Side-chain replacements in an antibody Fv designed against an archaeal cobalt chelatase

The target was a cobalt chelatase from Archaea, possibly a single domain of it, with the sequence: MKDIDSLASMYVCDSCCCGNTEKGHKEVPVNKLKIAWKKEKLDKKVNLIISNCLGYCSLHNVTMLKNGSKKTWIGKLNSREHFEAVITWAHSVAEFGNKAKLPNILVPHLFLPSDI

The starting Fv, numbered sequentially along each chain, was: VH: QVQLVQSGAEVKKPGASVKLSCKASGYNFEDYFMHWVRQAPGQSLEWLGWIIPELDEEQYSQKFQDRVTITRDTSARTSYMELSSLRSGDTAVYFCARLVRRRRGPSSSYWGKGTLVTVSS VL: DIQMTQSPDSLAVSLGERATINCKSSQSIYDSLFSKNALAWYQQKPGQPPKVLIYWASTRDSGVPDRFSASGSGTDFTLTISSLQAADVAVYYCHQYSPAHQTFGQGTKVEIK

In silico complex, binder last:
């Protein structure tokens, strides 16, 4: 399906430094995300991609939204509310496409690659 | 050399809108936040908002969020700030600026010369 | 929005003496991504746009004289000019840039006594 290849993709890191509770890092709620994606019918609008490593390990836990050529990076996701906001962000992407905006709770977690 | 060239002075009546421009040169426009900050005569600096040109993400001061819109044209390397429903208290010099950055390396600031907006009846 | 309150509003200091400016935030401005307080100090002279002196609470910008130093943590921050010179007569602003919505302090005017 051509639509799947053109969909925005939410990359959620869950390996390496992400989700590593043995190093004191916050767990990534992969199962809750997968359940939310299916239950809220996001799976046909926004790809959820669970990735081993996205780089930027010192900023664990990291998520990146790829929407066309646009890459929006957020880091230091360490609370339930942050991951709930990732779901909210995905809904915004599903509804507004390339006009979707980052939820306010995630704005402090935004970083540009050149900042690191 | 970083340069921020702002549009000329404006005189407006209460209730009108103003749209100011800020043309950037000497750096990669898309990689940096663009901020808008105003200063009424003899008063403190007031932050209006920022935009990230690459992402078209913006944030606005709570005080101004209902009246201010910040946009950009990446091909023109230009940011715009529009303030609506003008009142006499909006008389100020309006700056565009690259303010300090949340980053690991060195950070500095670069300011336009400012645009005077006068609101009078 | 986080409020930034400076004290004093104005300050007169003899040439060569120490000037101290305080800035207090209404809540923490600690940036968790960078593990530093997102606090900057700007200098503004009449008819000019502001110029940054300090960022990340204590780091001097390139070309800023050593007589400018800054410190602070939590919600309390200080800018110090160790030996005031005529060129330092200006208004000084603190600026918080950790949260999405940024704010400036109201400014402190520094004059020669």
């Amino acid at each position: 399906m051509k639509d799947i290849d053109s969909l925005a993709s939410m990359y959620v890191c869950d390996s390496c430094c992400c989700g590593n509770t043995e190093k004191g890092h916050k767990e990534v709620p992969v199962n809750k995300l997968k359940i939310a994606w299916k239950k809220e019918k996001l799976d046909k609008k926004v790809n959820l991609i669970i990735s081993n490593c996205l780089g930027y390990c010192s900023l664990h836990n990291v998520t990146m939204l790829k929407n066309g050529s646009k890459k929006t990076w957020i880091g230091k996701l360490n609370s339930r509310e942050h991951f709930e906001a990732v779901i909210t962000w995905a809904h915004s992407v599903a509804e507004f496409g390339n006009k979707a905006k980052l939820p306010n709770i995630l704005v402090p977690h935004l970083f540009l690659p050149s900042d690191i | 050399q970083v340069q921020l060239v702002q549009s000329g002075a404006e005189v407006k009546k209460p209730g009108a809108s103003v749209k100011l421009s800020c043309k950037a040169s000497g750096y990669n426009f898309e990689d940096y936040f663009m901020h808008w900050v105003r200063q009424a005569p003899g008063q403190s600096l007031e932050w209006l908002g920022w935009i990230i040109p690459e992402l078209d993400e913006e944030q606005y001061s709570q005080k101004f969020q209902d009246r201010v819109t910040i946009t950009r044209d990446t091909s023109a390397r230009t940011s715009y700030m529009e303030l609506s429903s003008l009142r006499s208290g909006d008389t100020a010099v309006y700056f565009c600026a690259r303010l300090v950055r949340r980053r690991r390396g060195p950070s500095s600031s670069y300011w336009g010369k400012g645009t005077l907006v006068t609101v009078s009846s | 929005d986080i409020q930034m309150t400076q004290s004093p509003d104005s300050l007169a200091v003899s040439l060569g003496e120490r000037a101290t400016i305080n800035c207090k935030s209404s809540q923490s401005i600690y940036d968790s991504l960078f593990s530093k307080n997102a606090l900057a100090w700007y200098q503004q002279k009449p008819g000019q746009p502001p110029k940054v002196l300090i960022y990340w609470a204590s780091t001097r910008d390139s070309g800023v004289p050593d007589r400018f130093s800054a410190s602070g943590s939590g919600t309390d921050f200080t800018l110090t000019i160790s030996s005031l010179q005529a060129a330092d007569v200006a208004v000084y602003y603190c600026h918080q840039y950790s949260p999405a919505h940024q704010t400036f302090g109201q400014g402190t005017k520094v004059e020669i006594k």

All structures and effects described here were computed, not measured, with each outcome drawn from a comparison of predicted interfaces.

The first variant, heavy-chain R101Y with light-chain F34G, was predicted to impair binding relative to the starting design. In CDR-H3, R101 had formed a hydrogen bond to target S114 and a salt bridge with D115, whereas tyrosine only grazed D115. In CDR-L1, F34 had rested against target D115 and I116, and glycine made no lasting contact. Heavy-chain R102, R103 and R104 also lost interactions. New contacts from heavy-chain D31 and Y32 to target S114, and from heavy-chain I52 to target L112, apparently did not compensate for the weaker hold on the target's C-terminus. The starting design was kept.

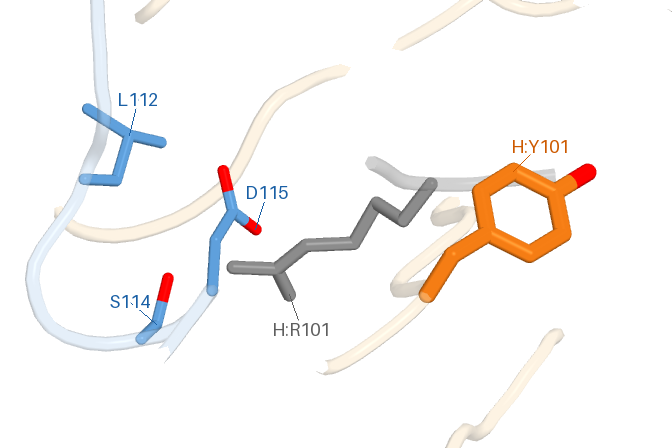
Heavy-chain R101Y near target L112, S114 and D115, with the old side chain in gray, the new one in orange and target residues in blue. Each close-up shows one of several predicted models, with close polar atoms joined by dashes; the text follows the consensus of the predictions, so the two can differ.

Heavy-chain L55F with light-chain S32T was much less likely to bind, by the model. L55, in CDR-H2, had lain against target K70 and T72, with its backbone hydrogen-bonded to K70, while S32, in CDR-L1, had only brushed target K76. The variant could not be placed reliably on the target, so its contacts are unknown. A rigid phenyl ring may fit poorly against this strand, although threonine could also have disturbed the light-chain loop.

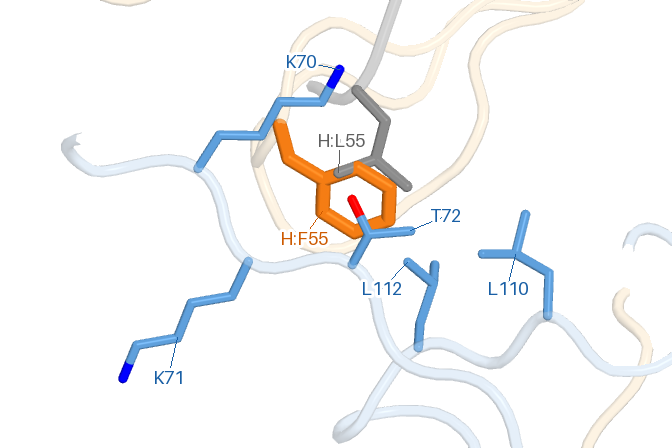
Heavy-chain L55F with target K70, K71, T72, L110 and L112.

Combining heavy-chain E57H with light-chain A100H was predicted to impair binding. E57, in CDR-H2, had contacted target K101 and L102 and hydrogen-bonded to the L102 backbone, and histidine retained only slight contact with them. In CDR-L3, A100 had met target V107 alone, whereas histidine also reached P108 and bonded to the backbone of N104. The contacts suggest that the loss in the heavy chain outweighed any gain in the light chain.

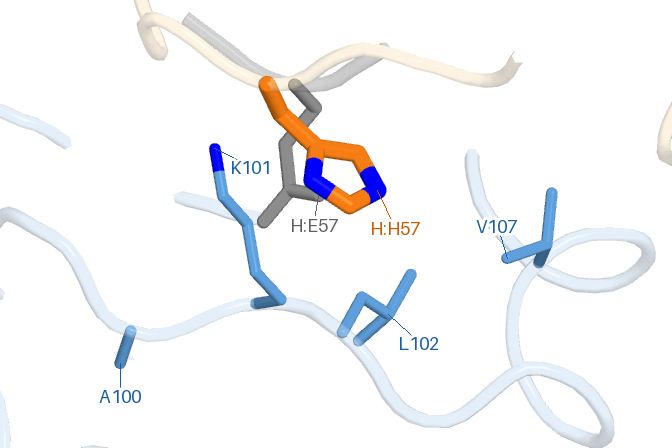
Heavy-chain E57H beside target A100, K101, L102 and V107.

By the model, heavy-chain R103Q with light-chain S32E was less likely to bind than the starting design. Glutamine lay against target D115 as arginine had, and glutamate remained at the edge of the interface, near target K76 and now H109. Elsewhere, heavy-chain E57 lost its bond to the target L102 backbone. The local contacts explain little, though removing a positive charge beside D115 may have mattered.

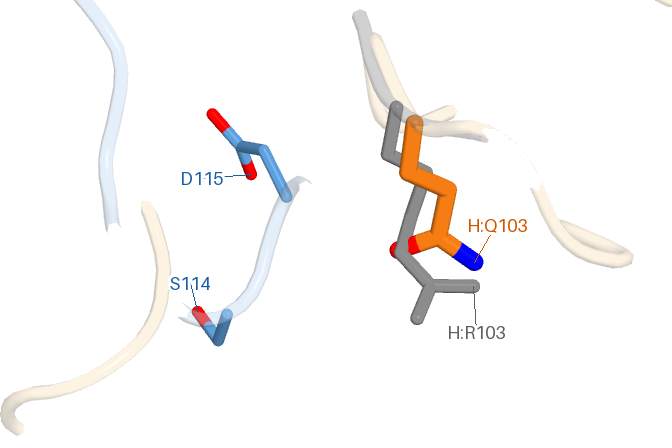
Heavy-chain R103Q next to target S114 and D115.

The light-chain replacements S98L/A100L, both in CDR-L3, were predicted to improve binding. Neither serine nor leucine at position 98 contacted the target consistently. At position 100, leucine extended alanine's contact with target V107 to N104 and P108. A longer aliphatic side chain plausibly covered more of this helical, largely nonpolar patch, although an indirect contribution from position 98 cannot be excluded. This variant became the best design so far, and both leucines were carried forward.

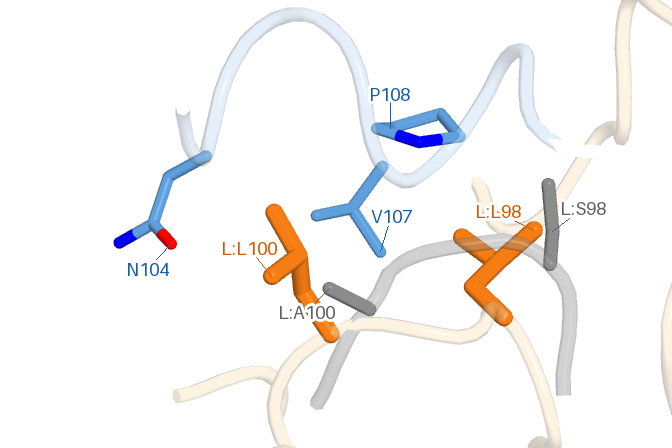
Light-chain S98L/A100L with target N104, V107 and P108.

On that background, heavy-chain R104L with light-chain F34S was predicted to impair binding. R104, in CDR-H3, had hydrogen-bonded to target S58 and shared a backbone-to-backbone bond with D115. Leucine preserved the backbone bond and touched target I116, but its side chain could not bond to S58. Serine gave up the contact that F34 had made with I116. Either loss could account for the result, and neither replacement was retained.

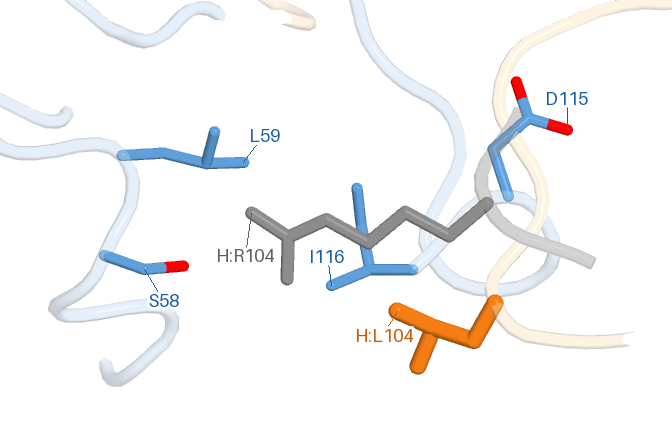
Heavy-chain R104L among target S58, L59, D115 and I116.

For heavy-chain L55Q with light-chain L33Q, the model predicted a large impairment of binding. The heavy-chain glutamine stayed against target T72 but traded leucine's backbone bond to K70 for a bond to the K71 backbone. In CDR-L1, L33 had nestled among target L59, G75, K76, H109 and F111. Glutamine there bonded to the H109 backbone but lost G75 and F111, while heavy-chain R103 gained a salt bridge with target D115. The new polar interactions seem to have been a poor exchange for leucine's nonpolar fit.

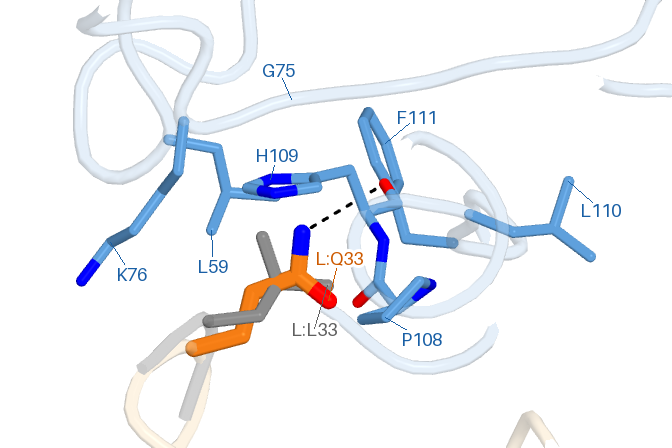
Light-chain L33Q with target L59, G75, K76, P108, H109, L110 and F111.

Heavy-chain L55H with light-chain L33E was far less likely to bind than the best design so far, by the model. The leucines had held the target strand at K70 and T72 and the pocket beside target L59 and F111, respectively, and no dependable complex emerged without them. Burying a carboxylate in that pocket would be costly, even with target K76 nearby, but the histidine may have contributed too.

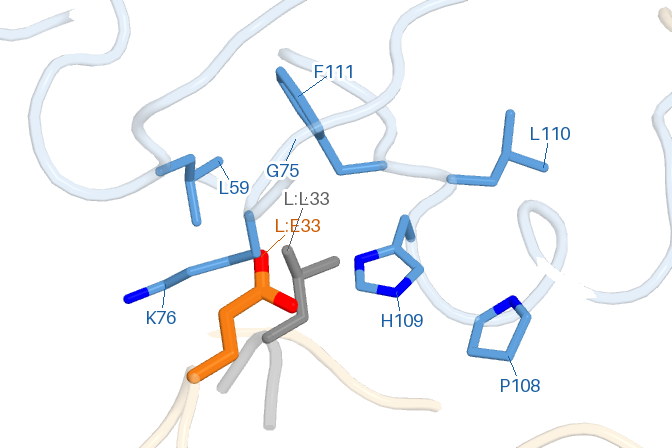
Light-chain L33E shown with target L59, G75, K76, P108, H109, L110 and F111.

Pairing heavy-chain W50I with light-chain L33E was predicted to impair binding severely. W50, in CDR-H2, had lain against target V107, which the smaller isoleucine might not reach, but the placement was too uncertain to tell. The glutamate was shared with the preceding variant, making it a likely common cause, although it was never tested alone.

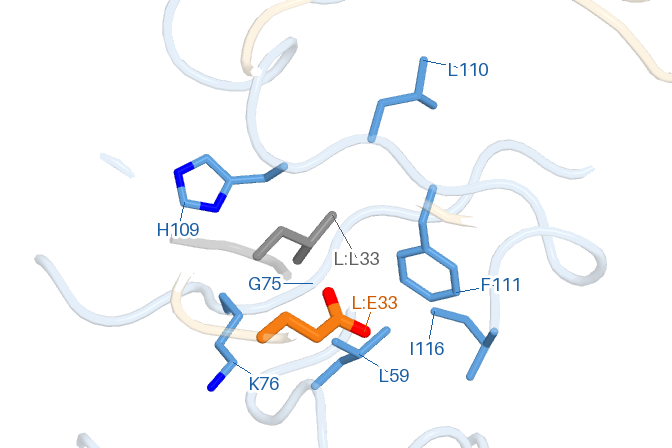
Light-chain L33E, with the variant superimposed on the earlier design's pose, near target L59, G75, K76, H109, L110, F111 and I116.

The heavy-chain variant R103Y/R104E was less likely to bind, by the model. Tyrosine stayed against target D115 but lacked the bond to the S114 backbone that R103 made in the best design so far. Glutamate lost R104's hydrogen bonds to target S58 and D115 and scarcely reached the latter. Heavy-chain R101 picked up a bond to the S114 backbone, but heavy-chain W50 parted from target V107 and heavy-chain E57 lost its bond to target L102. Making CDR-H3 less positive probably suited the acidic end of the target poorly.

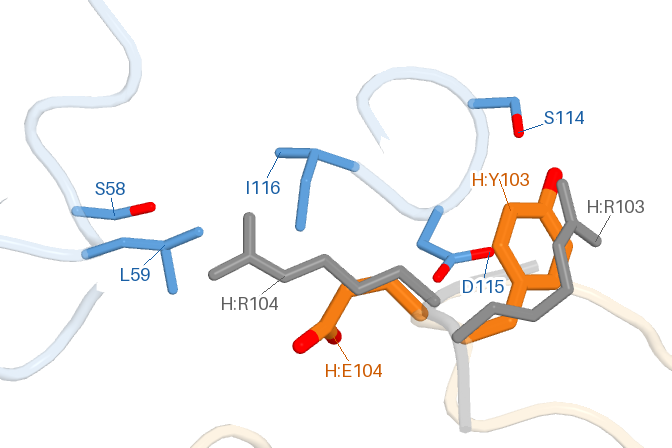
Heavy-chain R103Y/R104E with target S58, L59, S114, D115 and I116.

With heavy-chain E54R and light-chain P99T, binding was predicted to be greatly impaired. E54, in CDR-H2, had made only marginal contact with target K70, and P99, in CDR-L3, had sat against target V107 and P108. The model found no reliable arrangement for the variant. Arginine might have been repelled by K70, and threonine might have loosened a loop shaped by proline, but these possibilities could not be separated.

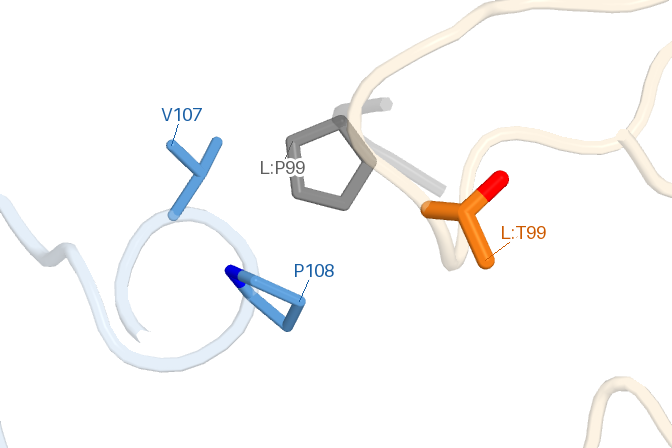
Light-chain P99T beside target V107 and P108, with the variant overlaid on the earlier design's pose.

Heavy-chain R101Y with light-chain L33M was predicted to impair binding. Tyrosine contacted target D115 but lost arginine's salt bridge and its hydrogen bond to S114, although heavy-chain R103 formed a salt bridge with D115 instead. Methionine kept leucine's contacts except that with target G75. The setback was smaller than with glutamine or glutamate at position 33, consistent with a preference for nonpolar side chains, though the accompanying replacements differed.

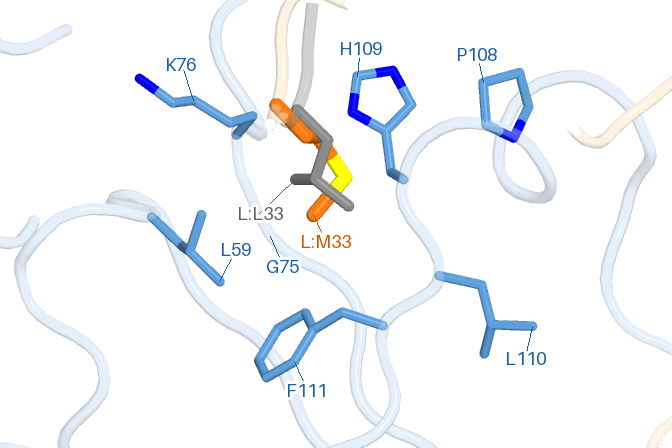
Light-chain L33M among target L59, G75, K76, P108, H109, L110 and F111.

The light-chain variant L33T/L100I was, by the model, much less likely to bind. Threonine reached only target L59, leaving G75, K76, H109 and F111 uncontacted. Isoleucine kept target V107 and P108 but lost N104, and heavy-chain R103 again gained a salt bridge with target D115. Both new residues branch close to the backbone and apparently lacked leucine's reach, with the greater loss of contact at position 33.

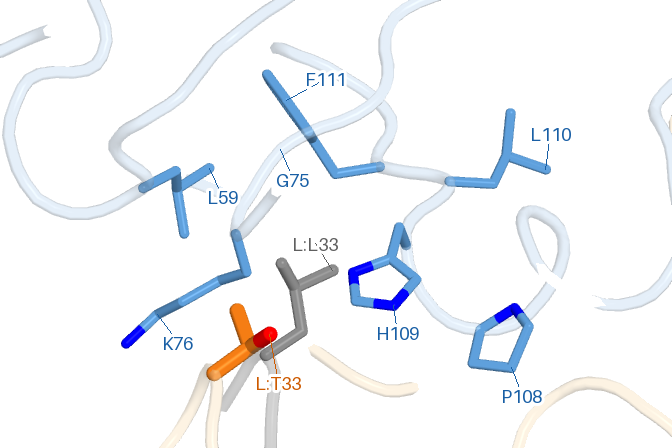
Light-chain L33T with target L59, G75, K76, P108, H109, L110 and F111.

The heavy-chain replacements E54G/E57Q were predicted to improve binding. Glycine, like glutamate, was only marginally in contact with target K70. Glutamine kept glutamate's bond to the target L102 backbone, added one to the A100 backbone, and lay against K101 rather than L102. Its amide can donate as well as accept hydrogen bonds, which may suit the exposed backbone of this loop, though glycine could also have helped by letting CDR-H2 adjust. Both replacements were kept.

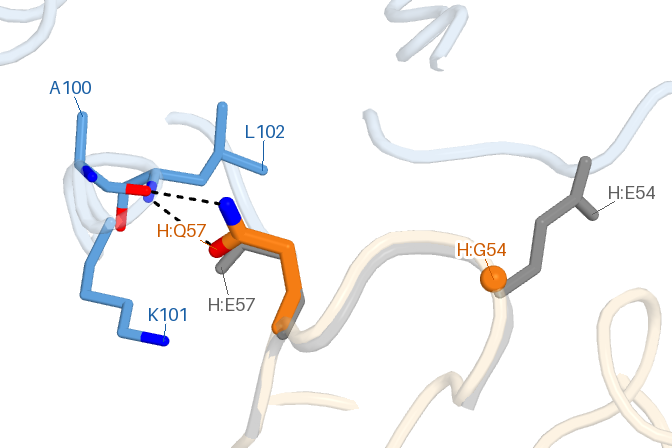
Heavy-chain E54G/E57Q with target A100, K101 and L102.

The best design overall therefore combined heavy-chain E54G/E57Q with light-chain S98L/A100L. By the model, it was far more likely to bind than the starting design, and its interface was predicted with confidence. Its sequence was: VH: QVQLVQSGAEVKKPGASVKLSCKASGYNFEDYFMHWVRQAPGQSLEWLGWIIPGLDQEQYSQKFQDRVTITRDTSARTSYMELSSLRSGDTAVYFCARLVRRRRGPSSSYWGKGTLVTVSS VL: DIQMTQSPDSLAVSLGERATINCKSSQSIYDSLFSKNALAWYQQKPGQPPKVLIYWASTRDSGVPDRFSASGSGTDFTLTISSLQAADVAVYYCHQYLPLHQTFGQGTKVEIK

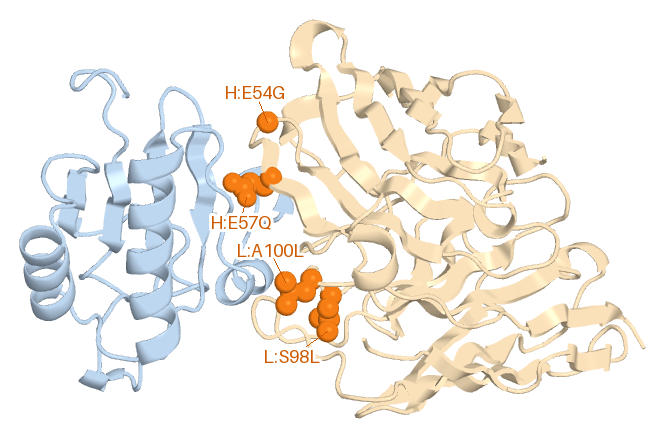
The final complex, with the target in pale blue, the binder in pale orange and side chains that differ from the start as orange spheres.

For this target, the predictions favored nonpolar side chains with sufficient reach at the hydrophobic sites. These were light-chain L33 in the pocket beside target L59, H109 and F111, light-chain P99 and L100 with heavy-chain W50 around target V107, heavy-chain L55 against target T72, and light-chain F34 over target I116. Heavy-chain F33 and I52, which were never varied, covered target L112. The polar sites favored the arginines at heavy-chain positions 101 to 104, which engaged target S58, S114, D115 and the backbone of P108 and L110. They also favored an amide at heavy-chain position 57 for the backbone of target A100 and L102, alongside the unchanged salt bridge from heavy-chain E58 to target K101.

Because replacements were always made in pairs, preferences at single positions remain inferences. With that caution, the predictions argued against polar, charged or short residues at light-chain position 33, rings or polar groups at heavy-chain position 55, small residues at light-chain position 34, and loss of the CDR-H3 arginines facing target D115.